# Reading a minibinder's interface with a DUF4174 protein

The target is a DUF4174 domain-containing protein from Sphingomonas sp. AX6, possibly just one domain of it: MVASLLPAALVLAAPQASAPVDAMRWEERVLLVFAPKERNAALSKQRKIVGSDGDGFRDRQLRIVEVVGESVSGARDYAPRLRQRYRIANDEFAAVLVGKDGTVKLRANRPIDTTQLFTTIDAMPMRQREMAAN

The starting binder has 66 residues: NVAGLSKEEKKAIYELAKKLTKEYKKLMANGVTEESALTGDTSSGASPEALALMRKVIAVLRYLNE

Predicted starting complex, target first:
């Protein structure tokens, strides 16, 4: 079954998918997932990780933006622009966590699991204030 | 970890960040980009006061979101 199943986080953020990544500044954290093509093992693994705890992503205001070949999902943006901005080659997998302030918090050439993602986000002062407010 | 802040103080700072983010988006919708605020460029019709406000909003948001 190779049906196009979007990660839950991407589906839940569909209205914001009409905006570039820069428009998410101050509102959302972004996990950028770069892959050279749809048939990429690391991409598959990252999608499974994202799908394993969609609520955890939503609670942390963490949007998923995929850049696969020339296609961008989760944002209205351009693959060459994003690869240049984050210094990702056309032929590599990369996962990049971007904070609300637009700076890179994590960068990996392998999938990032939820433990590392959530531990990193939960240490941020604004995340701790978010949790106190809810 | 923001040691020493009460729950109420953390909530107040979060609410301030939300208000500033709304102001940021309102300024963006009126043509005040981060670049134009930084350079002082009024070619989009934005007033000097609006550019100055955007600069202040960004500075506080950056501080709060570090």

The site has two main parts. A target helix spanning Pro125 to Ala133 meets the binder's N-terminal loop and helix 1. A target loop carrying Arg25, Trp26 and Glu27 meets all three binder helices.

Every structure and outcome here is a computer prediction, not a measurement. Each step alters the working design, meaning the best one so far, and is compared with it.

## Step 1

Is Lys7→Ser + Tyr14→His predicted to be beneficial, detrimental or neutral?

Strongly detrimental. No reliable pose emerges. In helix 1, Lys7 rests on target Ala132, while Tyr14 lies against target Arg129, Glu130 and Ala133 and hydrogen-bonds to target Gln61. Histidine's smaller, more polar ring may cover that surface poorly, though either change could contribute.

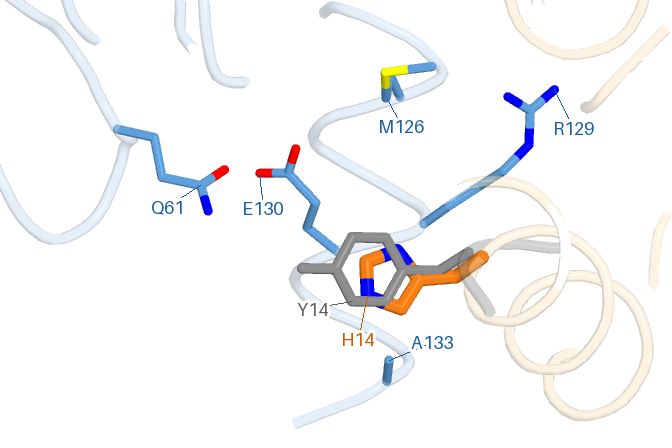
Tyr14→His near target Arg129, Glu130 and Ala133, with the old side chain gray, the new one orange and target residues blue. Only one of the repeated predictions is pictured each time, with dashes for its possible hydrogen bonds; the discussion ignores those that don't recur across predictions.

## Step 2

Should we expect Lys10→Gln + Tyr14→Lys to be a downgrade?

Yes, a large one, again without a trustworthy pose. Lys10 normally lies along target Arg129 and Ala132. Glutamine offers less hydrocarbon there, and lysine at 14 swaps a flat ring for a flexible, charged chain, so both plausibly weaken the packing.

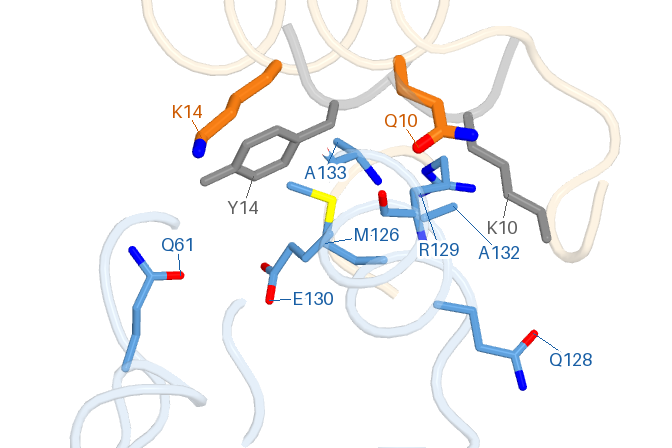
Lys10→Gln + Tyr14→Lys near target Arg129, Glu130, Ala132 and Ala133.

## Step 3

How does Ala52→Ser + Asn65→Met affect predicted binding?

Positively. Both sit in helix 3, but position 52 has no lasting target contact either way. Asn65 packs only against target Trp26, whereas the longer, nonpolar methionine also reaches Lys100, Asp101 and Met126, making it the likelier contributor. Binder Arg62 gains contact with Trp26, while Ala17 and Glu34 lose some packing. Both changes enter the working design.

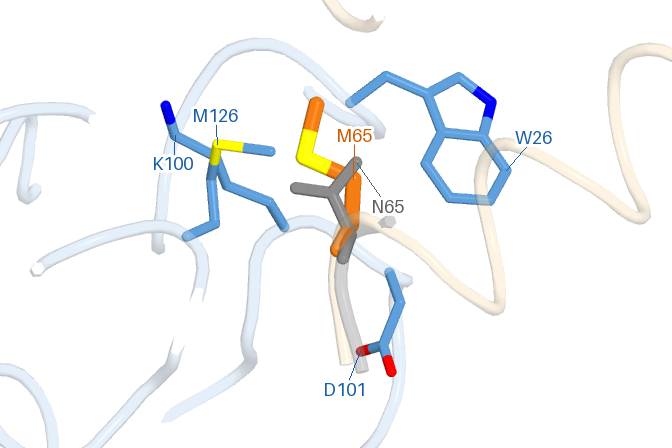
Asn65→Met with target Trp26, Lys100, Asp101 and Met126.

## Step 4

Can Tyr14→Glu + Lys25→Glu be expected to help engage the target?

No, it is very detrimental. Glu14 keeps none of the tyrosine's packing on the target helix. Binder Lys25's salt bridge to target Glu27 gives way to two neighboring negative charges. Binder Val2, Lys7 and Lys11 also lose contacts, suggesting that this end of the binder loosens.

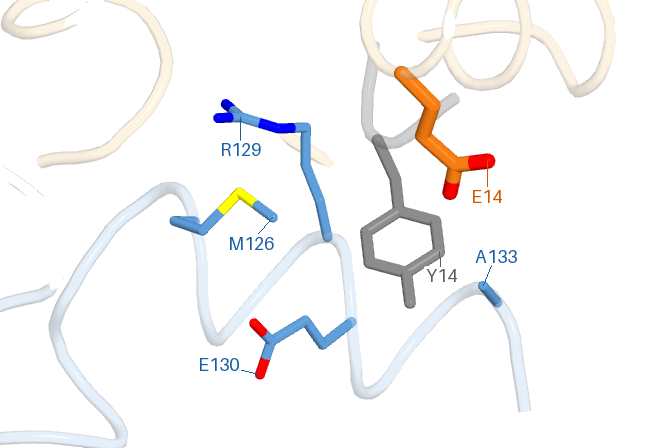
Tyr14→Glu near target Arg129, Glu130 and Ala133.

## Step 5

In the model, does Lys7→Ser + Lys19→Glu tighten or loosen the complex?

Neither, and the working design stays. Ser7 only grazes target Ala132, and position 19 has no lasting target contact with either charge. Lys7's packing seems dispensable, which points to His14 as the likelier problem in step 1.

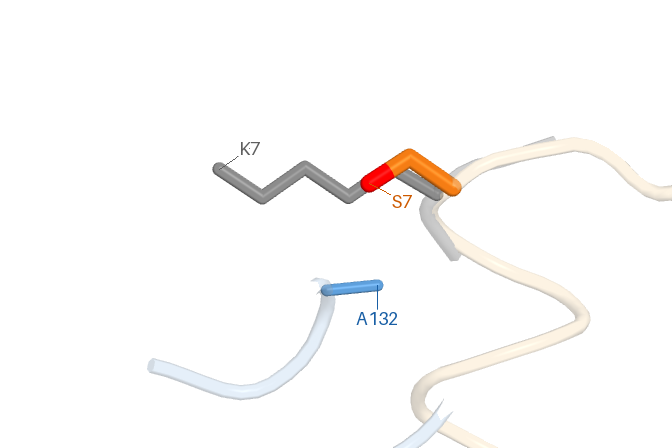
Lys7→Ser beside target Ala132.

## Step 6

Is the predicted effect of Ala17→Pro + Glu34→Arg beneficial, detrimental or neutral?

Severely detrimental. Glu34, in helix 2, forms a salt bridge with target Arg25, and arginine puts a like charge there instead. Position 17 still just brushes target Met126, but proline may distort helix 1. Binder Val2 and Lys7 also lose packing.

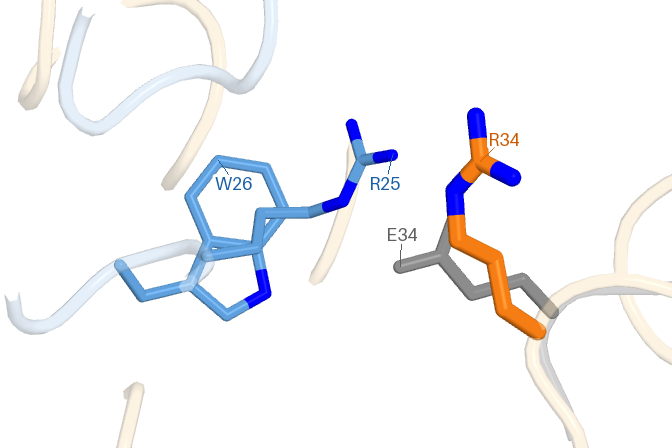
Glu34→Arg near target Arg25 and Trp26.

## Step 7

Would Ile13→Gln + Leu64→Asp count as a predicted downgrade?

Yes, a steep one, with no dependable pose. Both positions meet target Arg129: Ile13 packs against it from helix 1, and Leu64's backbone hydrogen-bonds to it from helix 3. Making both side chains polar may undo the nonpolar surroundings of the arginine's stem, even though aspartate offers an opposite charge.

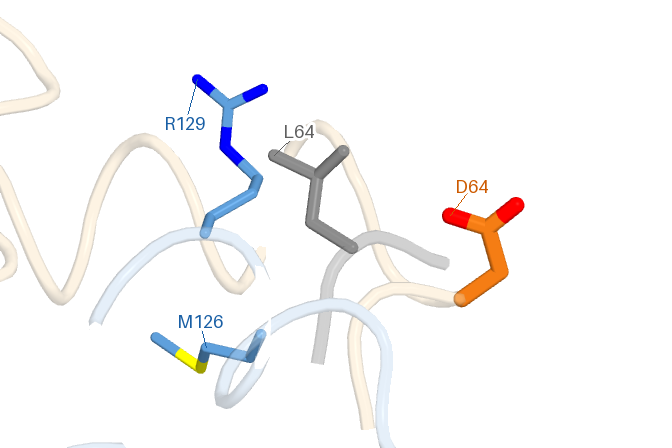
Leu64→Asp near target Met126 and Arg129.

## Step 8

What does Ile13→Trp + Glu34→Asp do to modelled binding?

It harms it greatly, and the model finds no convincing pose. Tryptophan may be too bulky for Ile13's place against target Arg129. Aspartate keeps Glu34's charge but may be too short to reach target Arg25. The two effects cannot be separated.

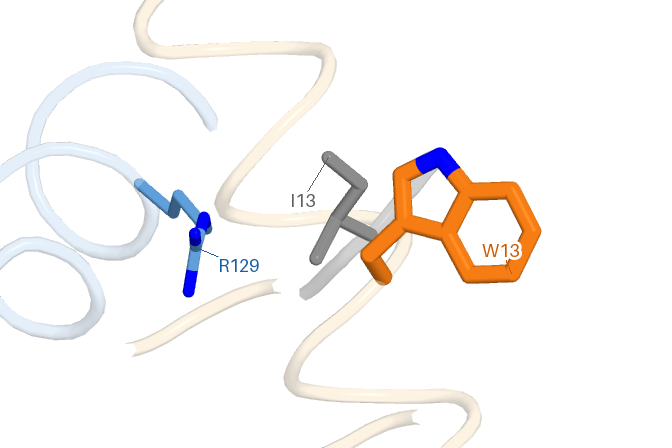
Ile13→Trp beside target Arg129, with the variant laid onto the earlier design's pose.

## Step 9

Does Asn1→Gln + Leu64→Ala benefit predicted engagement of the target?

No, it is inconsequential and is not kept. Position 1 gives up only a faint touch on target Pro125. Ala64 retains the hydrogen bond to target Arg129, which uses the binder's backbone and evidently needs no leucine. Elsewhere, the binder gains contacts with target Met126, while Arg62 loses its packing on target Trp26.

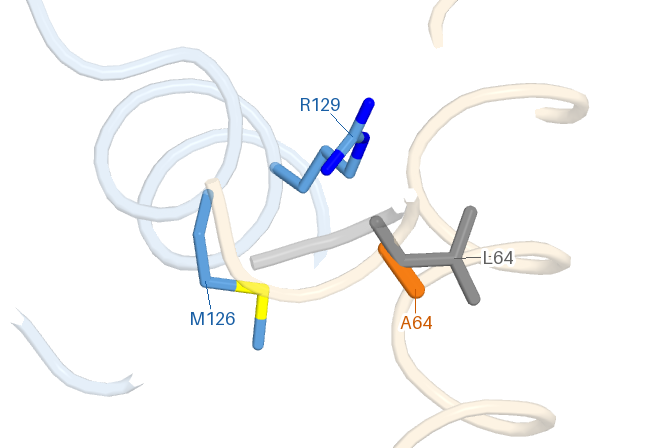
Leu64→Ala near target Met126 and Arg129.

## Step 10

Does Lys10→Ile + Arg62→Glu tighten or loosen the modelled complex?

It loosens it considerably. Ile10 keeps contact with target Arg129 and Ala132 and adds Ala133, while Glu62 turns a like-charge encounter with target Arg25 into a salt bridge. These local gains do not explain the result. Binder Val2, Lys7 and Lys11 lose contacts, however, so the fit along the target helix may have shifted.

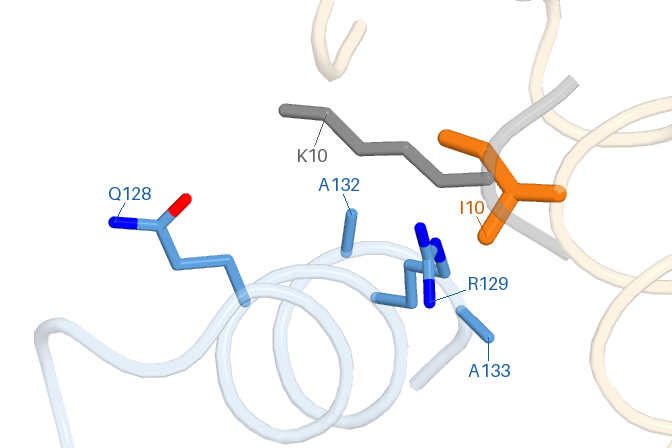
Lys10→Ile with target Arg129, Ala132 and Ala133.

## Step 11

Which describes the prediction for Lys10→Arg + Ile58→Leu: beneficial, detrimental or neutral?

Detrimental. Arg10 keeps lysine's partners, target Arg129 and Ala132. In helix 3, Leu58 packs against target Trp26, which isoleucine only skims. Binder Met65 loses contact with target Asp101, but the contacts offer no clear explanation.

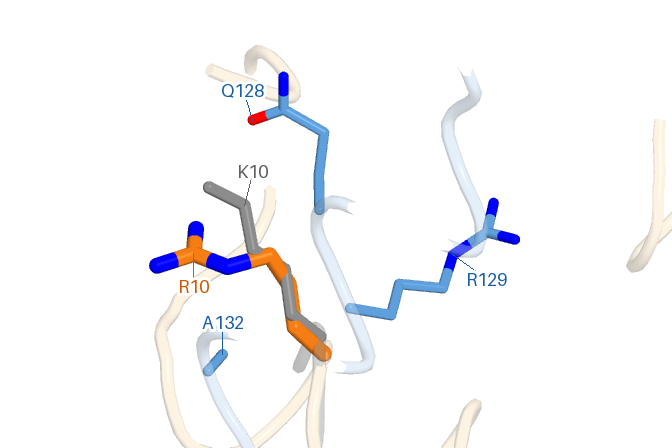
Lys10→Arg with target Arg129 and Ala132.

## Step 12

Is Met28→Lys + Glu66→Ala a downgrade in the model?

No, an upgrade, and both changes are carried forward. Position 28 in helix 1 has no lasting target contact, and terminal position 66 lightly touches target Asp101, Lys105, Met124 and Pro125 before and after. Removing a negative side chain near Asp101 might help, but the contacts do not reveal the cause.

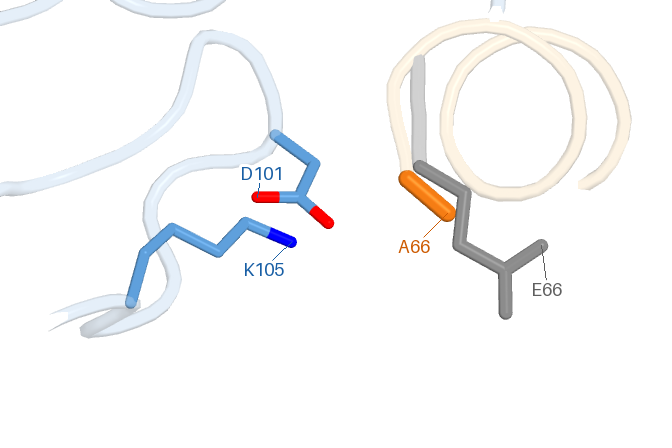
Glu66→Ala near target Asp101 and Lys105.

## Step 13

How is predicted binding affected by Thr21→Val + Leu61→Met?

Hardly at all, so the working design stands. Val21, in helix 1, keeps threonine's contact with target Glu27 but loses Trp26. In helix 3, methionine takes over leucine's packing on Trp26, plausibly because it is similarly nonpolar and flexible enough to fit. Binder Met65 loses contact with target Asp101.

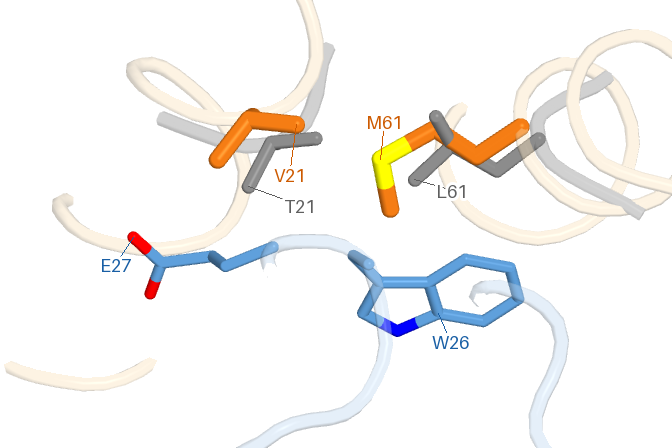
Thr21→Val + Leu61→Met with target Trp26 and Glu27.

## Step 14

Can Val2→Tyr + Leu61→Ile be regarded as beneficial in the model?

No, it is highly detrimental. In the N-terminal loop, Tyr2 keeps target Pro125 but trades Gln128 for Arg129. Ile61 still meets target Trp26, yet binder Thr21 loses both Trp26 and Glu27. Isoleucine branches closer to the backbone than leucine and may disturb this cluster, though the bulky tyrosine could also be responsible.

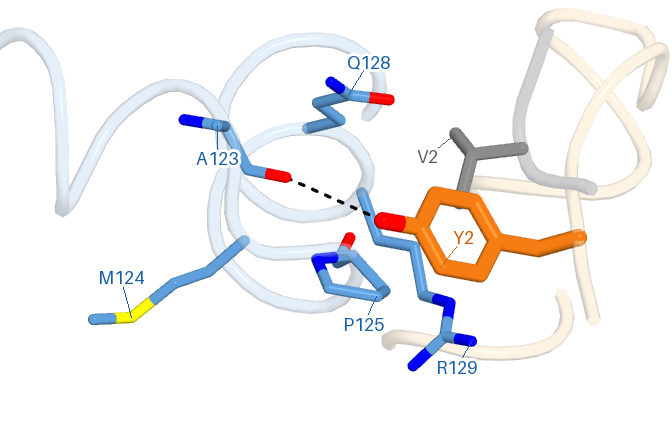
Val2→Tyr near target Pro125, Gln128 and Arg129.

## Step 15

Is Lys10→Gln + Leu61→Arg expected to tighten or loosen the complex?

It loosens it sharply, leaving no credible pose. Arginine puts a charge where leucine packs against target Trp26, probably a poor trade. Gln10 may also cover target Arg129 and Ala132 less well. It appeared in step 2 too, but never alone.

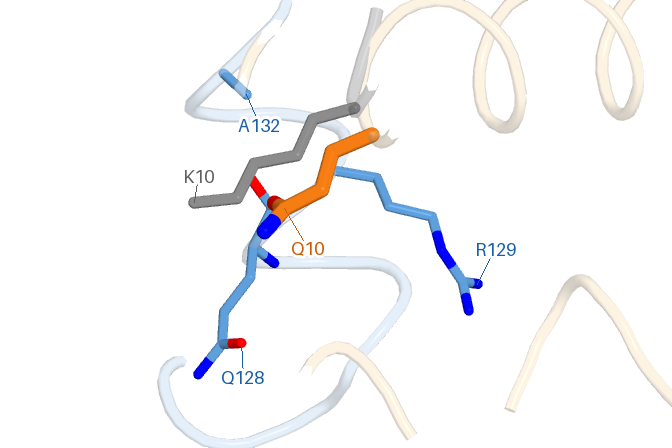
Lys10→Gln near target Arg129 and Ala132.

## Step 16

Does the model find Lys7→Leu + Leu61→Val beneficial, detrimental or neutral?

Detrimental. Leu7 keeps the contact with target Ala132, and Val61 the one with target Trp26, but binder Thr21 loses target Glu27. Since position 7 tolerates serine, suspicion falls on valine, which is shorter than leucine and branches early, like isoleucine.

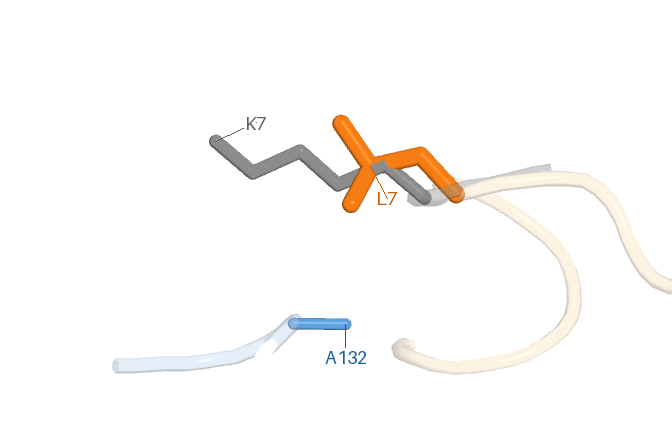
Lys7→Leu beside target Ala132.

## Step 17

Should Tyr14→Asp + Leu64→Met be considered a predicted downgrade?

Yes, a major one. Met64 preserves the backbone hydrogen bond to target Arg129. Asp14 merely grazes target Met126, abandoning the tyrosine's packing, and binder Lys7, Lys10 and Lys11 lose contacts too. New contacts from binder Val2 and Ala66 do not compensate. Losing the ring is the likelier cause.

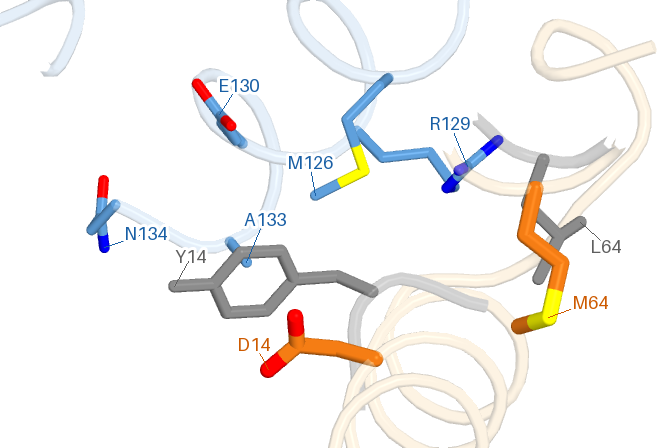
Tyr14→Asp + Leu64→Met near target Met126, Arg129, Glu130 and Ala133.

## Step 18

How does computed binding respond to Val2→Leu + Lys10→Leu?

It stays about level, and neither change is kept. Leu2 retains target Pro125 and Gln128 and adds Arg129. Leu10 packs against target Arg129 and Ala132 as lysine does, suggesting that shape matters more than charge at this position.

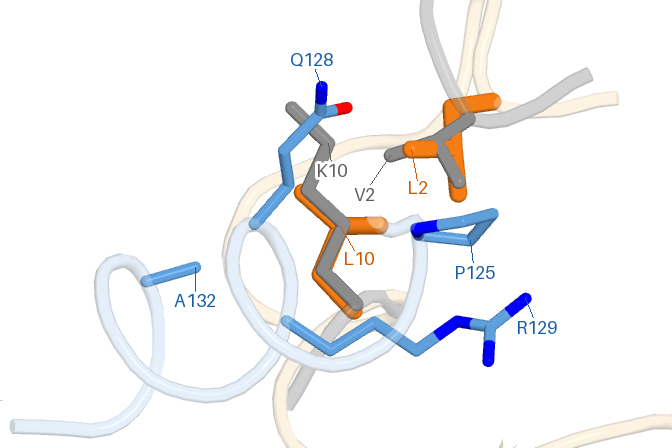
Val2→Leu + Lys10→Leu with target Pro125, Gln128, Arg129 and Ala132.

## The resulting design

The best design is the one from step 12: NVAGLSKEEKKAIYELAKKLTKEYKKLKANGVTEESALTGDTSSGASPEALSLMRKVIAVLRYLMA

It carries Met28→Lys + Ala52→Ser + Asn65→Met + Glu66→Ala. Its modelled interface is confident, and it is predicted to bind far better than the start.

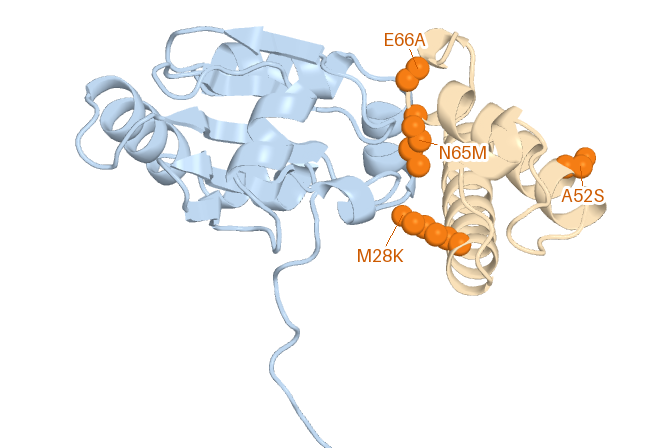
The whole final complex, with the target pale blue, the binder pale orange and side chains that differ from the start as orange spheres.

## What this target wants

Because the changes come in pairs, these preferences are inferences.

Along the target helix, the predictions favor Tyr14's ring against Arg129, Glu130 and Ala133, and Ile13's compact nonpolar side chain against Arg129. Every variant replacing either fares far worse. Lysine or leucine suits binder position 10, while variants with glutamine, isoleucine or arginine fall behind. Valine or leucine suits position 2, and position 7 tolerates a small residue.

Around target Trp26, the predictions favor leucine or methionine at binder position 61 over isoleucine, valine or arginine. They also favor methionine at 65, bridging Trp26 and target Met126. Binder position 64 contributes a backbone hydrogen bond to target Arg129, which alanine also supplies.

At the target loop, they favor keeping binder Lys25 opposite target Glu27 and binder Glu34 opposite target Arg25. They argue against reversing those charges, placing proline in helix 1 or introducing charged side chains at the nonpolar contacts. An added salt bridge or contact does not by itself ensure better predicted binding.